# Binding the strands and loops of a Nevskiaceae phosphoesterase

The binder covers a patch of strands and loops on its target, a putative phosphoesterase from Nevskiaceae. Leucines and a methionine give this surface a nonpolar region, with serine, threonine, aspartate and arginine residues nearby. The binder is a helical minibinder of 89 residues. Nothing here was measured: the structures are computed, and every statement about binding rests on calculations of the interface.

Target sequence: MLDPTQTLDVALAGESVRLDARRALYWPRRRTLIVADVHLGKDSVFRRAGVAVPSGSTGDDLARLAALLLDHGAERLLVLGDLFHARLVADEPWFADMDRFRRQHASLRIDVVRGNHDRIDGVPAAWQLNWREEPADEPPFVLMHDATAPRSITTGYALGGHLHPVLNLTSTRDRLRLPVFWLRQDHAVLPSFGGFTGGHPIEAVDGDRVIGIAGDRLMALPNRRR

Starting binder sequence: GLKEKKEKAKKLLAKVEDLIEESAKEFEADPGSGDLMEDKILTIKFIKIIQKFIKSEPFTKKDKKSLDKIKNSDKKELASYEKEFQNIL

Co-folded model of the target and the binder:
């Protein structure tokens, strides 16, 4: 059963969706779990470069996806770009994690929205990924990697990622960076799903809803008018 | 037992989360206050630390430093809740 403090139901363009603190958006009418910027394989790339990798290995990210799919009863995983961190190198150790994930979810439909520069060379056919070109219409939504593209306004409510939106809270003695769902009037930007650090600070304007992620909790952050 | 400690921590977590709403109201009244923003940041950090305990995740050095700042906070409710957390641990 879903923890009510981990999820928040919101309306986007009149469509009810469920935000999840595990950095996912569930679309109940289409039984679809939506994520952005998963960055599978990040830990292997950094390890080969000799850089210490924070927590959030590929296996952990896939386990988190599996838990989300189960908890919401999703029949489809929809990735809004950047499923992979970098160009695939054949026979990377993390491929075994993805092979196992695919076998454990044999009936799962996996759709991936490709950006203009995404390359799919070297993707194992056994993973059964369905590549989509942005913009991809699924009313009332338009599926994008970059939801800020000019066509999103004219074709529906755009859902995207790419930006890795964060909200910076700063005081004289402290600072805190929170990943956020950035829900705007004509598009939404999902937080990065992967355990990737960084992100682009947002500046919310009137009419925006900013839902911050503090560990396992969603928090509506200041979008009150002054 | 550990199960009972985790249930106490969940109740404490709810109290700390209520401070987020109070901090937002206070900040609206005095948005230029650096002390109010500091309290908000520390409250959010505390929420994340309590969640780690509930999930049996280890505390980092940064977590321990944050707990020390929370313990010494001028916001009495926050400092009091940190004391309650120590009693749970």
């Amino acid at each position: 059963m879903l923890d009510p403090t981990q999820t928040l139901d919101v309306a986007l363009a009149g469509e009810s969706v469920r935000l999840d603190a595990r950095r996912a958006l569930y679309w109940p009418r289409r039984r679809t779990l939506i994520v952005a910027d998963v960055h599978l394989g990040k830990d292997s790339v950094f390890r080969r470069a000799g850089v210490a990798v924070p927590s959030g290995s590929t296996g952990d990210d896939l386990a988190r996806l599996a838990a989300l799919l189960l908890d919401h009863g999703a029949e489809r995983l929809l990735v809004l770009g950047d499923l992979f961190h970098a160009r695939l190198v054949a026979d990377e150790p993390w491929f075994a994690d993805m092979d196992r994930f695919r076998r454990q979810h044999a009936s799962l439909r996996i759709d991936v929205v490709r950006g203009n520069h995404d390359r799919i060379d070297g993707v194992p056919a056994a993973w059964q990924l369905n590549w989509r070109e942005e913009p991809a219409d699924e009313p009332p939504f338009v599926l994008m990697h970059d939801a800020t593209a000019p066509r999103s306004i004219t074709t529906g409510y755009a859902l995207g990622g790419h930006l890795h939106p964060v909200l910076n809270l700063t005081s004289t003695r402290d600072r805190l960076r929170l990943p956020v769902f950035w829900l705007r009037q004509d598009h939404a930007v999902l937080p990065s799903f992967g355990g990737f650090t960084g992100g682009h600070p947002i500046e919310a304007v009137d009419g925006d809803r900013v839902i911050g992620i503090a560990g396992d909790r969603l928090m509506a952050l200041p979008n009150r008018r002054r | 037992g550990l199960k009972e400690k985790k249930e106490k921590a969940k109740k404490l977590l709810a109290k700390v989360e209520d401070l987020i709403e109070e901090s937002a109201k206070e900040f609206e009244a005095d948005p230029g206050s650096g002390d109010l923003m500091e309290d908000k940041i520390l409250t959010i950090k505390f929420i994340k630390i309590i969640q780690k305990f509930i999930k049996s995740e280890p505390f980092t050095k940064k977590d321990k430093k944050s707990l020390d700042k929370i313990k010494n906070s001028d916001k009495k409710e926050l400092a009091s809740y940190e004391k309650e957390f120590q009693n749970i641990l």

All edits are to the binder, and every residue numbered above 89 belongs to the target. Each trial is built on and compared with the running best, initially the starting design.

## Trial 1: Glu38Leu

Does Glu38Leu hurt or help binding to the target?

Prediction: Neither, so the starting design stays. On helix 2, Glu38 hydrogen-bonds to target Ser171 but lies against the like-charged Asp174. Leucine rests on Arg173 instead. Relief from charge repulsion may offset the lost hydrogen bond.

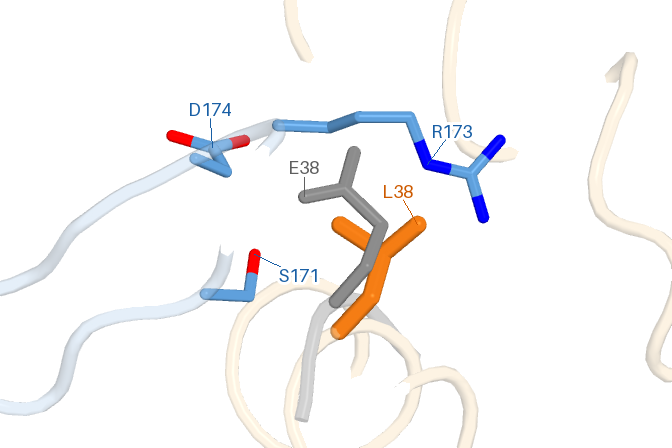
Glu38Leu, with the old side chain in gray, the new one in orange, and target Ser171, Arg173 and Asp174 in blue. Only one of the repeated predictions is pictured each time, with dashes for its possible hydrogen bonds; the description keeps to bonds found in a majority of the models.

## Trial 2: Leu42Phe

What is the effect of Leu42Phe on binding?

Prediction: Negative, and the edit is dropped. Leu42, on helix 2, only grazes target Asp174. With phenylalanine, the binder cannot be placed reliably, so contacts do not explain the result.

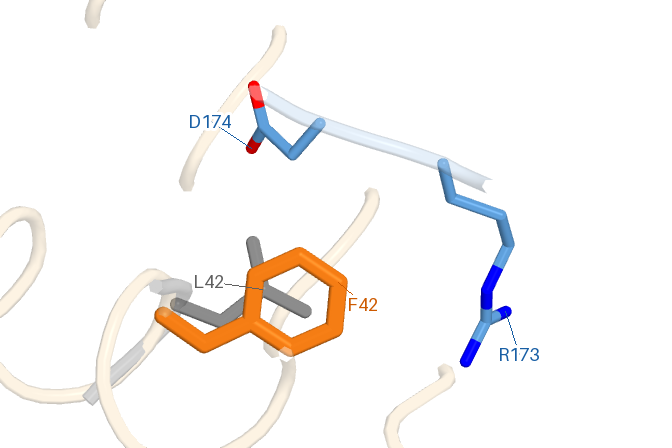
Leu42Phe near target Arg173 and Asp174.

## Trial 3: Gly34Asp

Is Gly34Asp deleterious to binding?

Prediction: No, it is highly advantageous and gives the new running best. Gly34, on helix 2, hardly reaches target Ser171. Aspartate lies against Ser171 and Thr172, hydrogen-bonding to both the backbone and side chain of Thr172. Its short carboxylate appears well placed to anchor this loop.

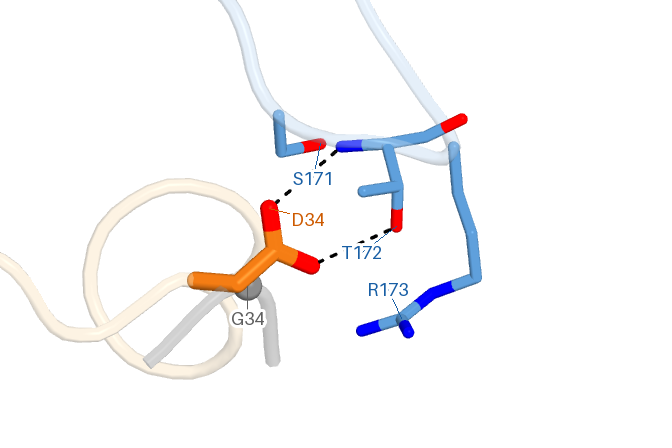
Gly34Asp beside target Ser171, Thr172 and Arg173.

## Trial 4: Ile20Glu+Ile44Asp

Does Ile20Glu+Ile44Asp hurt or help binding?

Prediction: It hurts greatly, and both isoleucines stay. Ile20, on helix 1, brushes target Met219, while Ile44, on helix 2, sits against Leu176, Leu178 and Met219. The variant has no dependable modelled placement. Burying carboxylates against nonpolar side chains is probably costly, though neither edit can be blamed separately.

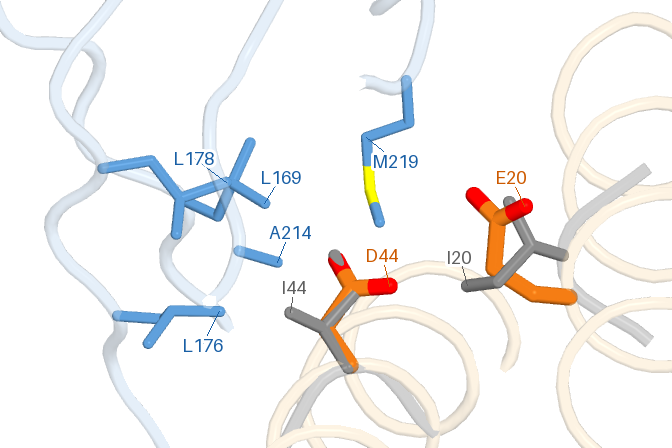
Ile20Glu+Ile44Asp laid onto the earlier design's pose, with target Leu169, Leu176, Leu178, Ala214 and Met219.

## Trial 5: Asp34His+Gln51Asn

What effect does Asp34His+Gln51Asn have on binding?

Prediction: Strongly negative, so neither edit is kept. His34 retains the hydrogen bond to the backbone of target Thr172 but not the one to its side chain. Farther along helix 2, the shorter Asn51 loses glutamine's bond to the Asp216 backbone. Binder Asp35 also loses its salt bridge with Arg173. Any of these losses could contribute.

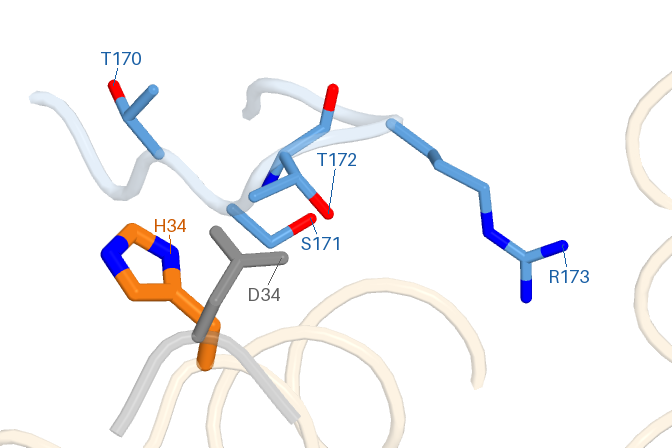
Asp34His with target Thr170, Ser171, Thr172 and Arg173.

## Trial 6: Asp34Pro

Is Asp34Pro deleterious to binding?

Prediction: Yes, severely, and Asp34 stays. Proline only skims target Ser171 and Thr172, and its ring cannot replace aspartate's hydrogen bonds. The bridge from binder Asp35 to Arg173 disappears again, suggesting a looser hold on the whole loop.

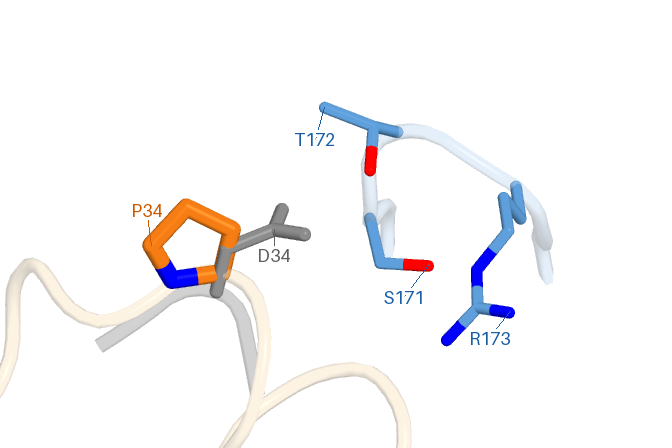
Asp34Pro beside target Ser171, Thr172 and Arg173.

## Trial 7: Ile41Gln

Does Ile41Gln hurt or help binding?

Prediction: It hurts greatly and is discarded. Ile41, on helix 2, nestles among target Leu169, Thr170, Asp174, Arg175 and Leu176. The glutamine variant yields no trustworthy arrangement of the complex. A polar amide is probably a poor substitute for hydrocarbon between these leucines.

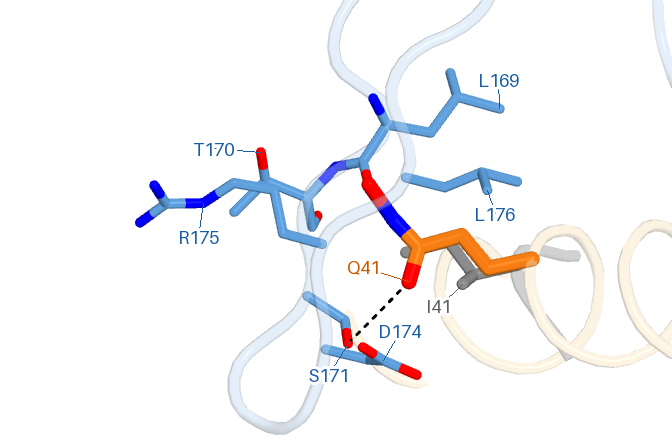
Ile41Gln among target Leu169, Thr170, Asp174, Arg175 and Leu176.

## Trial 8: Lys48Ile

What is the effect of Lys48Ile on binding?

Prediction: Positive. The edit joins the running best. Both side chains meet target Ala214 from helix 2, but isoleucine plausibly suits that methyl group better than a flexible, charged lysine does. Binder Gln51 also gains a hydrogen bond to the Ala214 backbone.

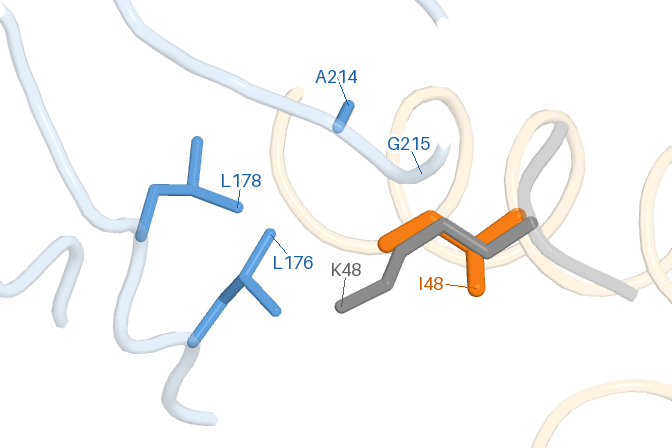
Lys48Ile near target Leu176, Leu178, Ala214 and Gly215.

## Trial 9: Phe27Tyr+Lys55Asn

Is Phe27Tyr+Lys55Asn deleterious to binding?

Prediction: No, it is neutral, and the running best stands. On helix 1, Phe27 grazes target Arg224, whereas tyrosine finds no consistent partner. On helix 2, Asn55 replaces lysine's salt bridge to Asp216 with a hydrogen bond, and binder Gln51 gains contact with Arg217. These exchanges may roughly cancel.

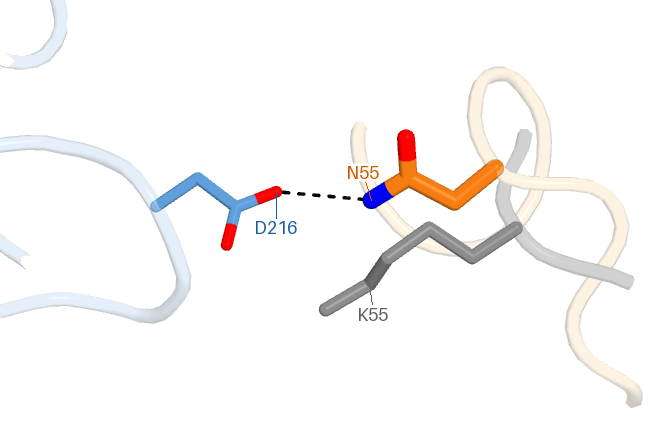
Lys55Asn beside target Asp216.

## Trial 10: Ile41Leu

Does Ile41Leu hurt or help binding?

Prediction: It hurts, so Ile41 remains. Leucine meets the same target residues as isoleucine, although binder Glu38 no longer rests against Asp174. The contacts explain little here, but isoleucine's branching may fit the site more closely.

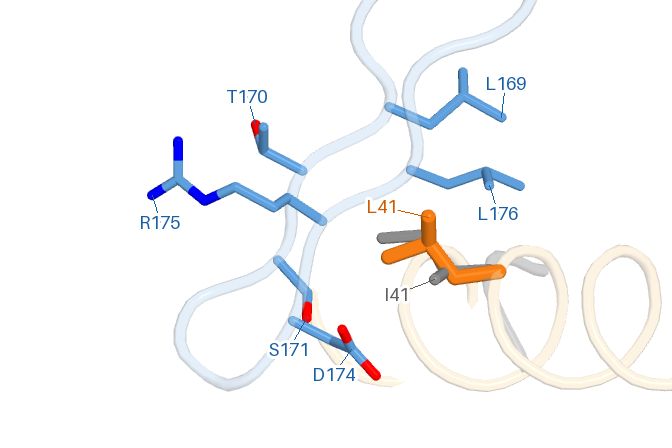
Ile41Leu among target Leu169, Thr170, Asp174, Arg175 and Leu176.

## Trial 11: Ile20Phe+Glu38Leu

What is the effect of Ile20Phe+Glu38Leu on binding?

Prediction: Positive, and both edits carry forward. Ile20 has no lasting target contact in the running best, while the larger Phe20 reaches Met219 and Leu221. Leu38 keeps contact with Arg173, giving up both the Ser171 hydrogen bond and the like-charge encounter with Asp174. Binder Ala24 and Glu28 now meet Pro222, and Lys55 settles against Asp216.

Glu38Leu alone is neutral in trial 1, which points toward the phenylalanine. That trial uses a different background, however, so a joint effect remains possible.

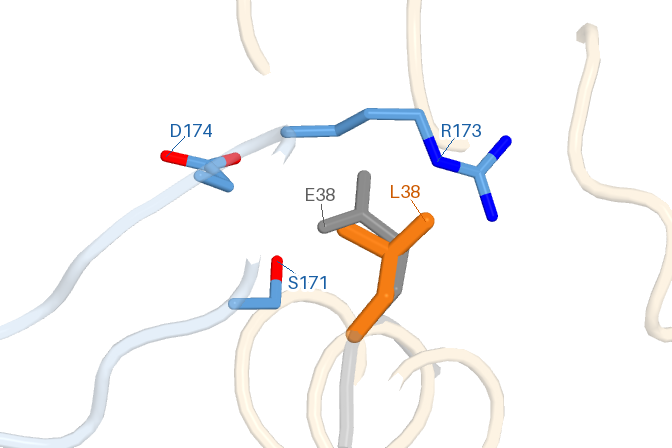
Glu38Leu with target Ser171, Arg173 and Asp174.

## Trial 12: Glu17Gln

Is Glu17Gln deleterious to binding?

Prediction: No, it is neutral and is not adopted. On helix 1, Glu17 forms a salt bridge with target Arg217, while glutamine only brushes Arg217, Leu218 and Met219. Binder Lys55 also loses its packing against Asp216. The Glu17 bridge seems to add little, as is common for charge pairs exposed to water.

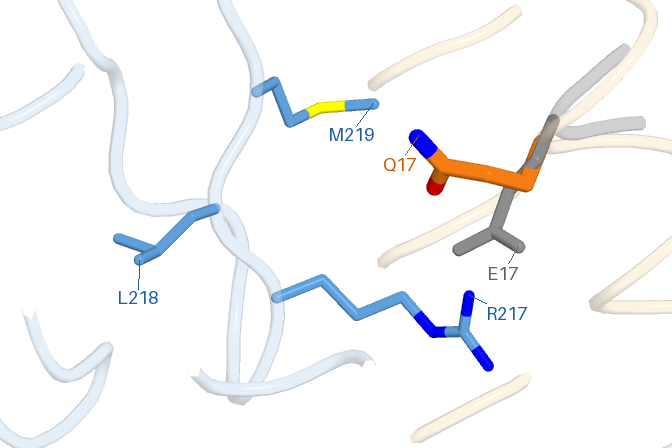
Glu17Gln near target Arg217, Leu218 and Met219.

## Trial 13: Asp34Thr

Does Asp34Thr hurt or help binding?

Prediction: It hurts, and Asp34 is retained. Threonine makes only glancing contact with target Ser171 and loses the hydrogen bonds to Thr172. Polarity alone seems insufficient without aspartate's reach and geometry.

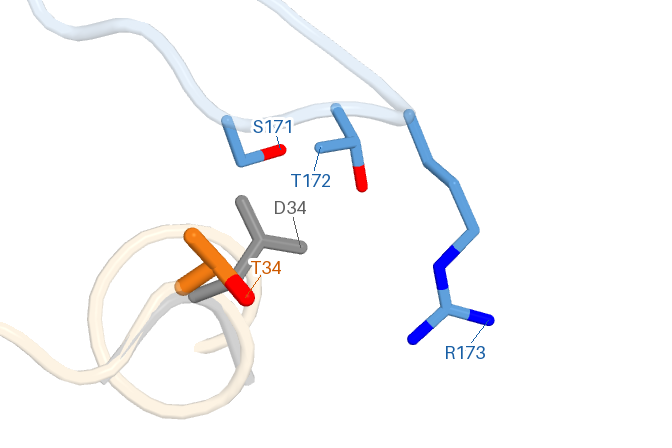
Asp34Thr beside target Ser171, Thr172 and Arg173.

## Trial 14: Ile48Trp

What effect does Ile48Trp have on binding?

Prediction: Strongly negative, so Ile48 stays. Tryptophan keeps the contact with target Ala214 and extends to Gly215, while binder Met37 gains contact with Thr170. These additions do not explain the decline. The large, rigid ring may be hard to accommodate so near the target backbone.

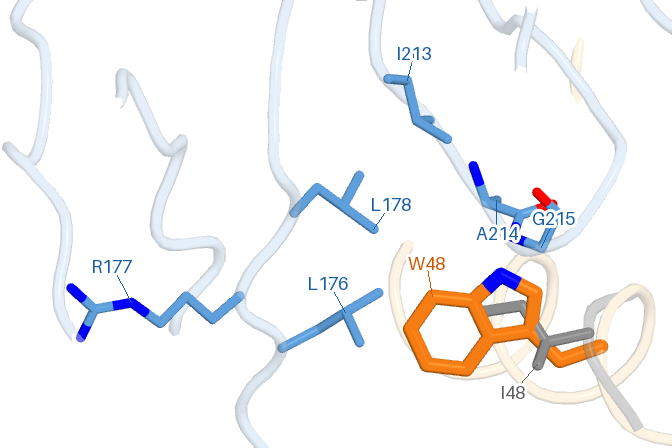
Ile48Trp near target Leu176, Leu178, Ala214 and Gly215.

## Trial 15: Lys40Val

Is Lys40Val deleterious to binding?

Prediction: No, it is advantageous and enters the running best. Lys40, on helix 2, scarcely meets target Leu169 and Leu221. Valine sits against Pro222, and helix 1 gains contacts too: Phe20 with Ala220, and Phe27 with Pro222 and Arg224. A compact nonpolar side chain may let both helices settle onto this stretch.

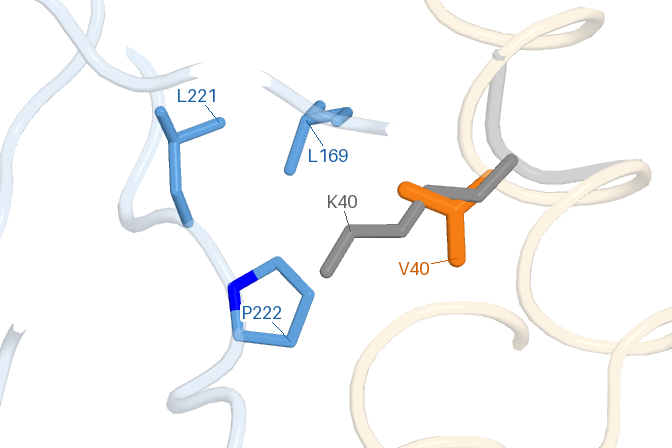
Lys40Val with target Leu169, Leu221 and Pro222.

## Trial 16: Leu13Gln+Leu38Gln

Does Leu13Gln+Leu38Gln hurt or help binding?

Prediction: Neither, and both leucines stay. On helix 1, Leu13 leans on target Arg217, which Gln13 only grazes. Gln38 keeps the Arg173 contact and adds a hydrogen bond to Ser171. Elsewhere, binder Glu17 loses packing against Arg217, and Gln51 loses its Gly215 contact and its bond to the Ala214 backbone. The gain may balance the losses.

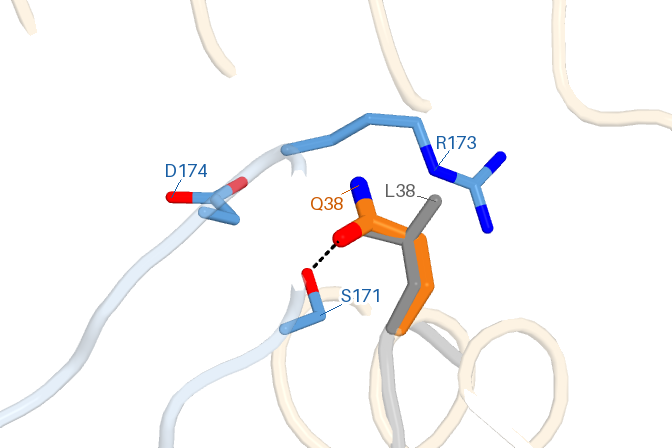
Leu38Gln with target Ser171, Arg173 and Asp174.

## Trial 17: Glu17Phe

What is the effect of Glu17Phe on binding?

Prediction: Neutral. The running best is unchanged. Phenylalanine gives up the salt bridge but still lies against target Arg217 and also reaches Met219. Binder Leu13 loses contact with Arg217, and Phe20 with Ala220, so the new packing may simply replace what is lost.

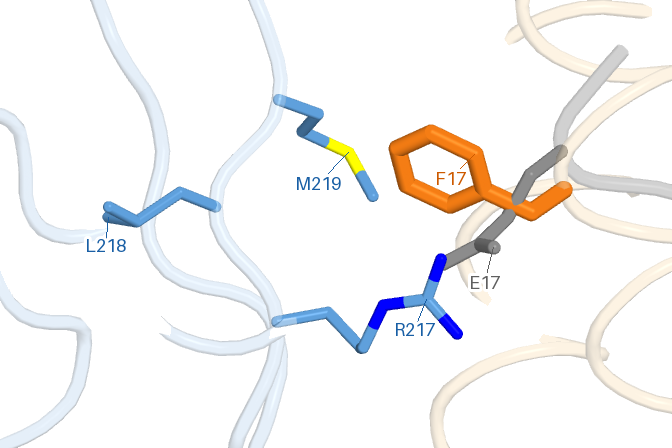
Glu17Phe near target Arg217, Leu218 and Met219.

## Trial 18: Glu17Met

Is Glu17Met deleterious to binding?

Prediction: No, it is neutral, and Glu17 stays. Methionine rests against target Arg217 and Met219 without glutamate's salt bridge. Together with the glutamine and phenylalanine variants, this suggests a position tolerant of quite different chemistries.

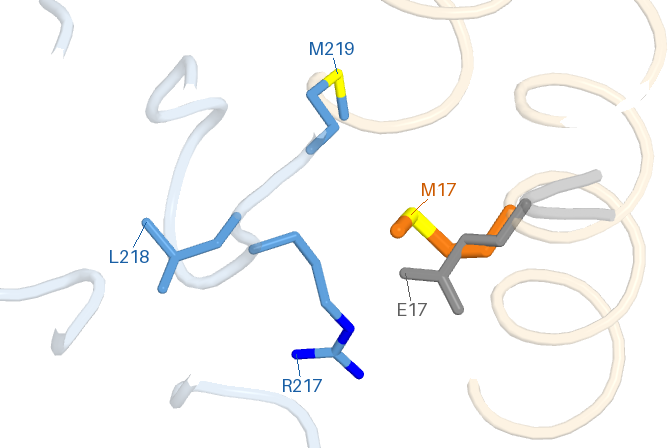
Glu17Met near target Arg217, Leu218 and Met219.

## The overall best design

The best design carries Ile20Phe+Gly34Asp+Glu38Leu+Lys40Val+Lys48Ile. Its predicted binding is far better than that of the start, and its interface is modelled with confidence.

Final binder sequence: GLKEKKEKAKKLLAKVEDLFEESAKEFEADPGSDDLMLDVILTIKFIIIIQKFIKSEPFTKKDKKSLDKIKNSDKKELASYEKEFQNIL

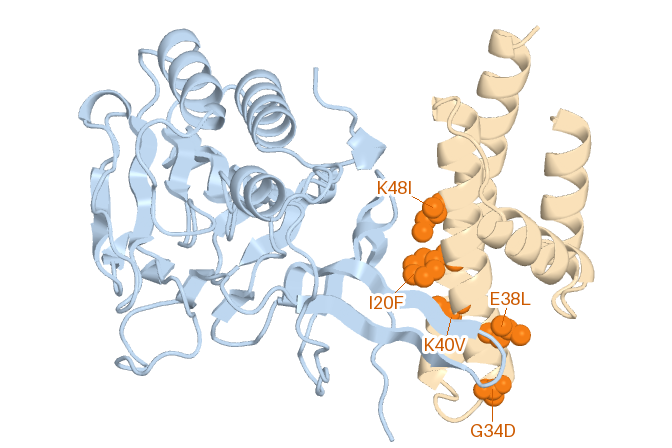
The whole final complex, with the target in pale blue, the binder in pale orange, and side chains that differ from the start as orange spheres.

## What this target wants from a binder

The predictions favor a nonpolar face on helix 2 with closely fitted side chains. Binder Ile41 lies by target Leu169 and Thr170, Ile44 covers Leu176, Leu178 and Met219, Ile48 meets Ala214, and Val40 meets Pro222. From helix 1, Phe20, favored together with Leu38, extends the packing across Met219, Ala220 and Leu221.

Among polar contacts, the clearest predicted preference is for aspartate at binder position 34, hydrogen-bonded to target Thr172. The final model also has Gln51 bonding to the backbone of Ala214 and Asp216, with salt bridges from binder Asp35 to Arg173, Lys45 and Lys69 to Asp174, and Lys55 to Asp216. None of those binder residues is tested alone. Position 17 accepts charged, polar and nonpolar side chains, and position 38 also appears tolerant.

The predictions argue against glycine, proline or threonine at binder position 34, glutamine or even leucine at 41, phenylalanine at 42 and tryptophan at 48. They also disfavor acids at 20 and 44 together, and His34 paired with Asn51. Overall, they favor keeping charge off the nonpolar patch, matching side-chain shape to it, and holding the neighboring loop with a short carboxylate.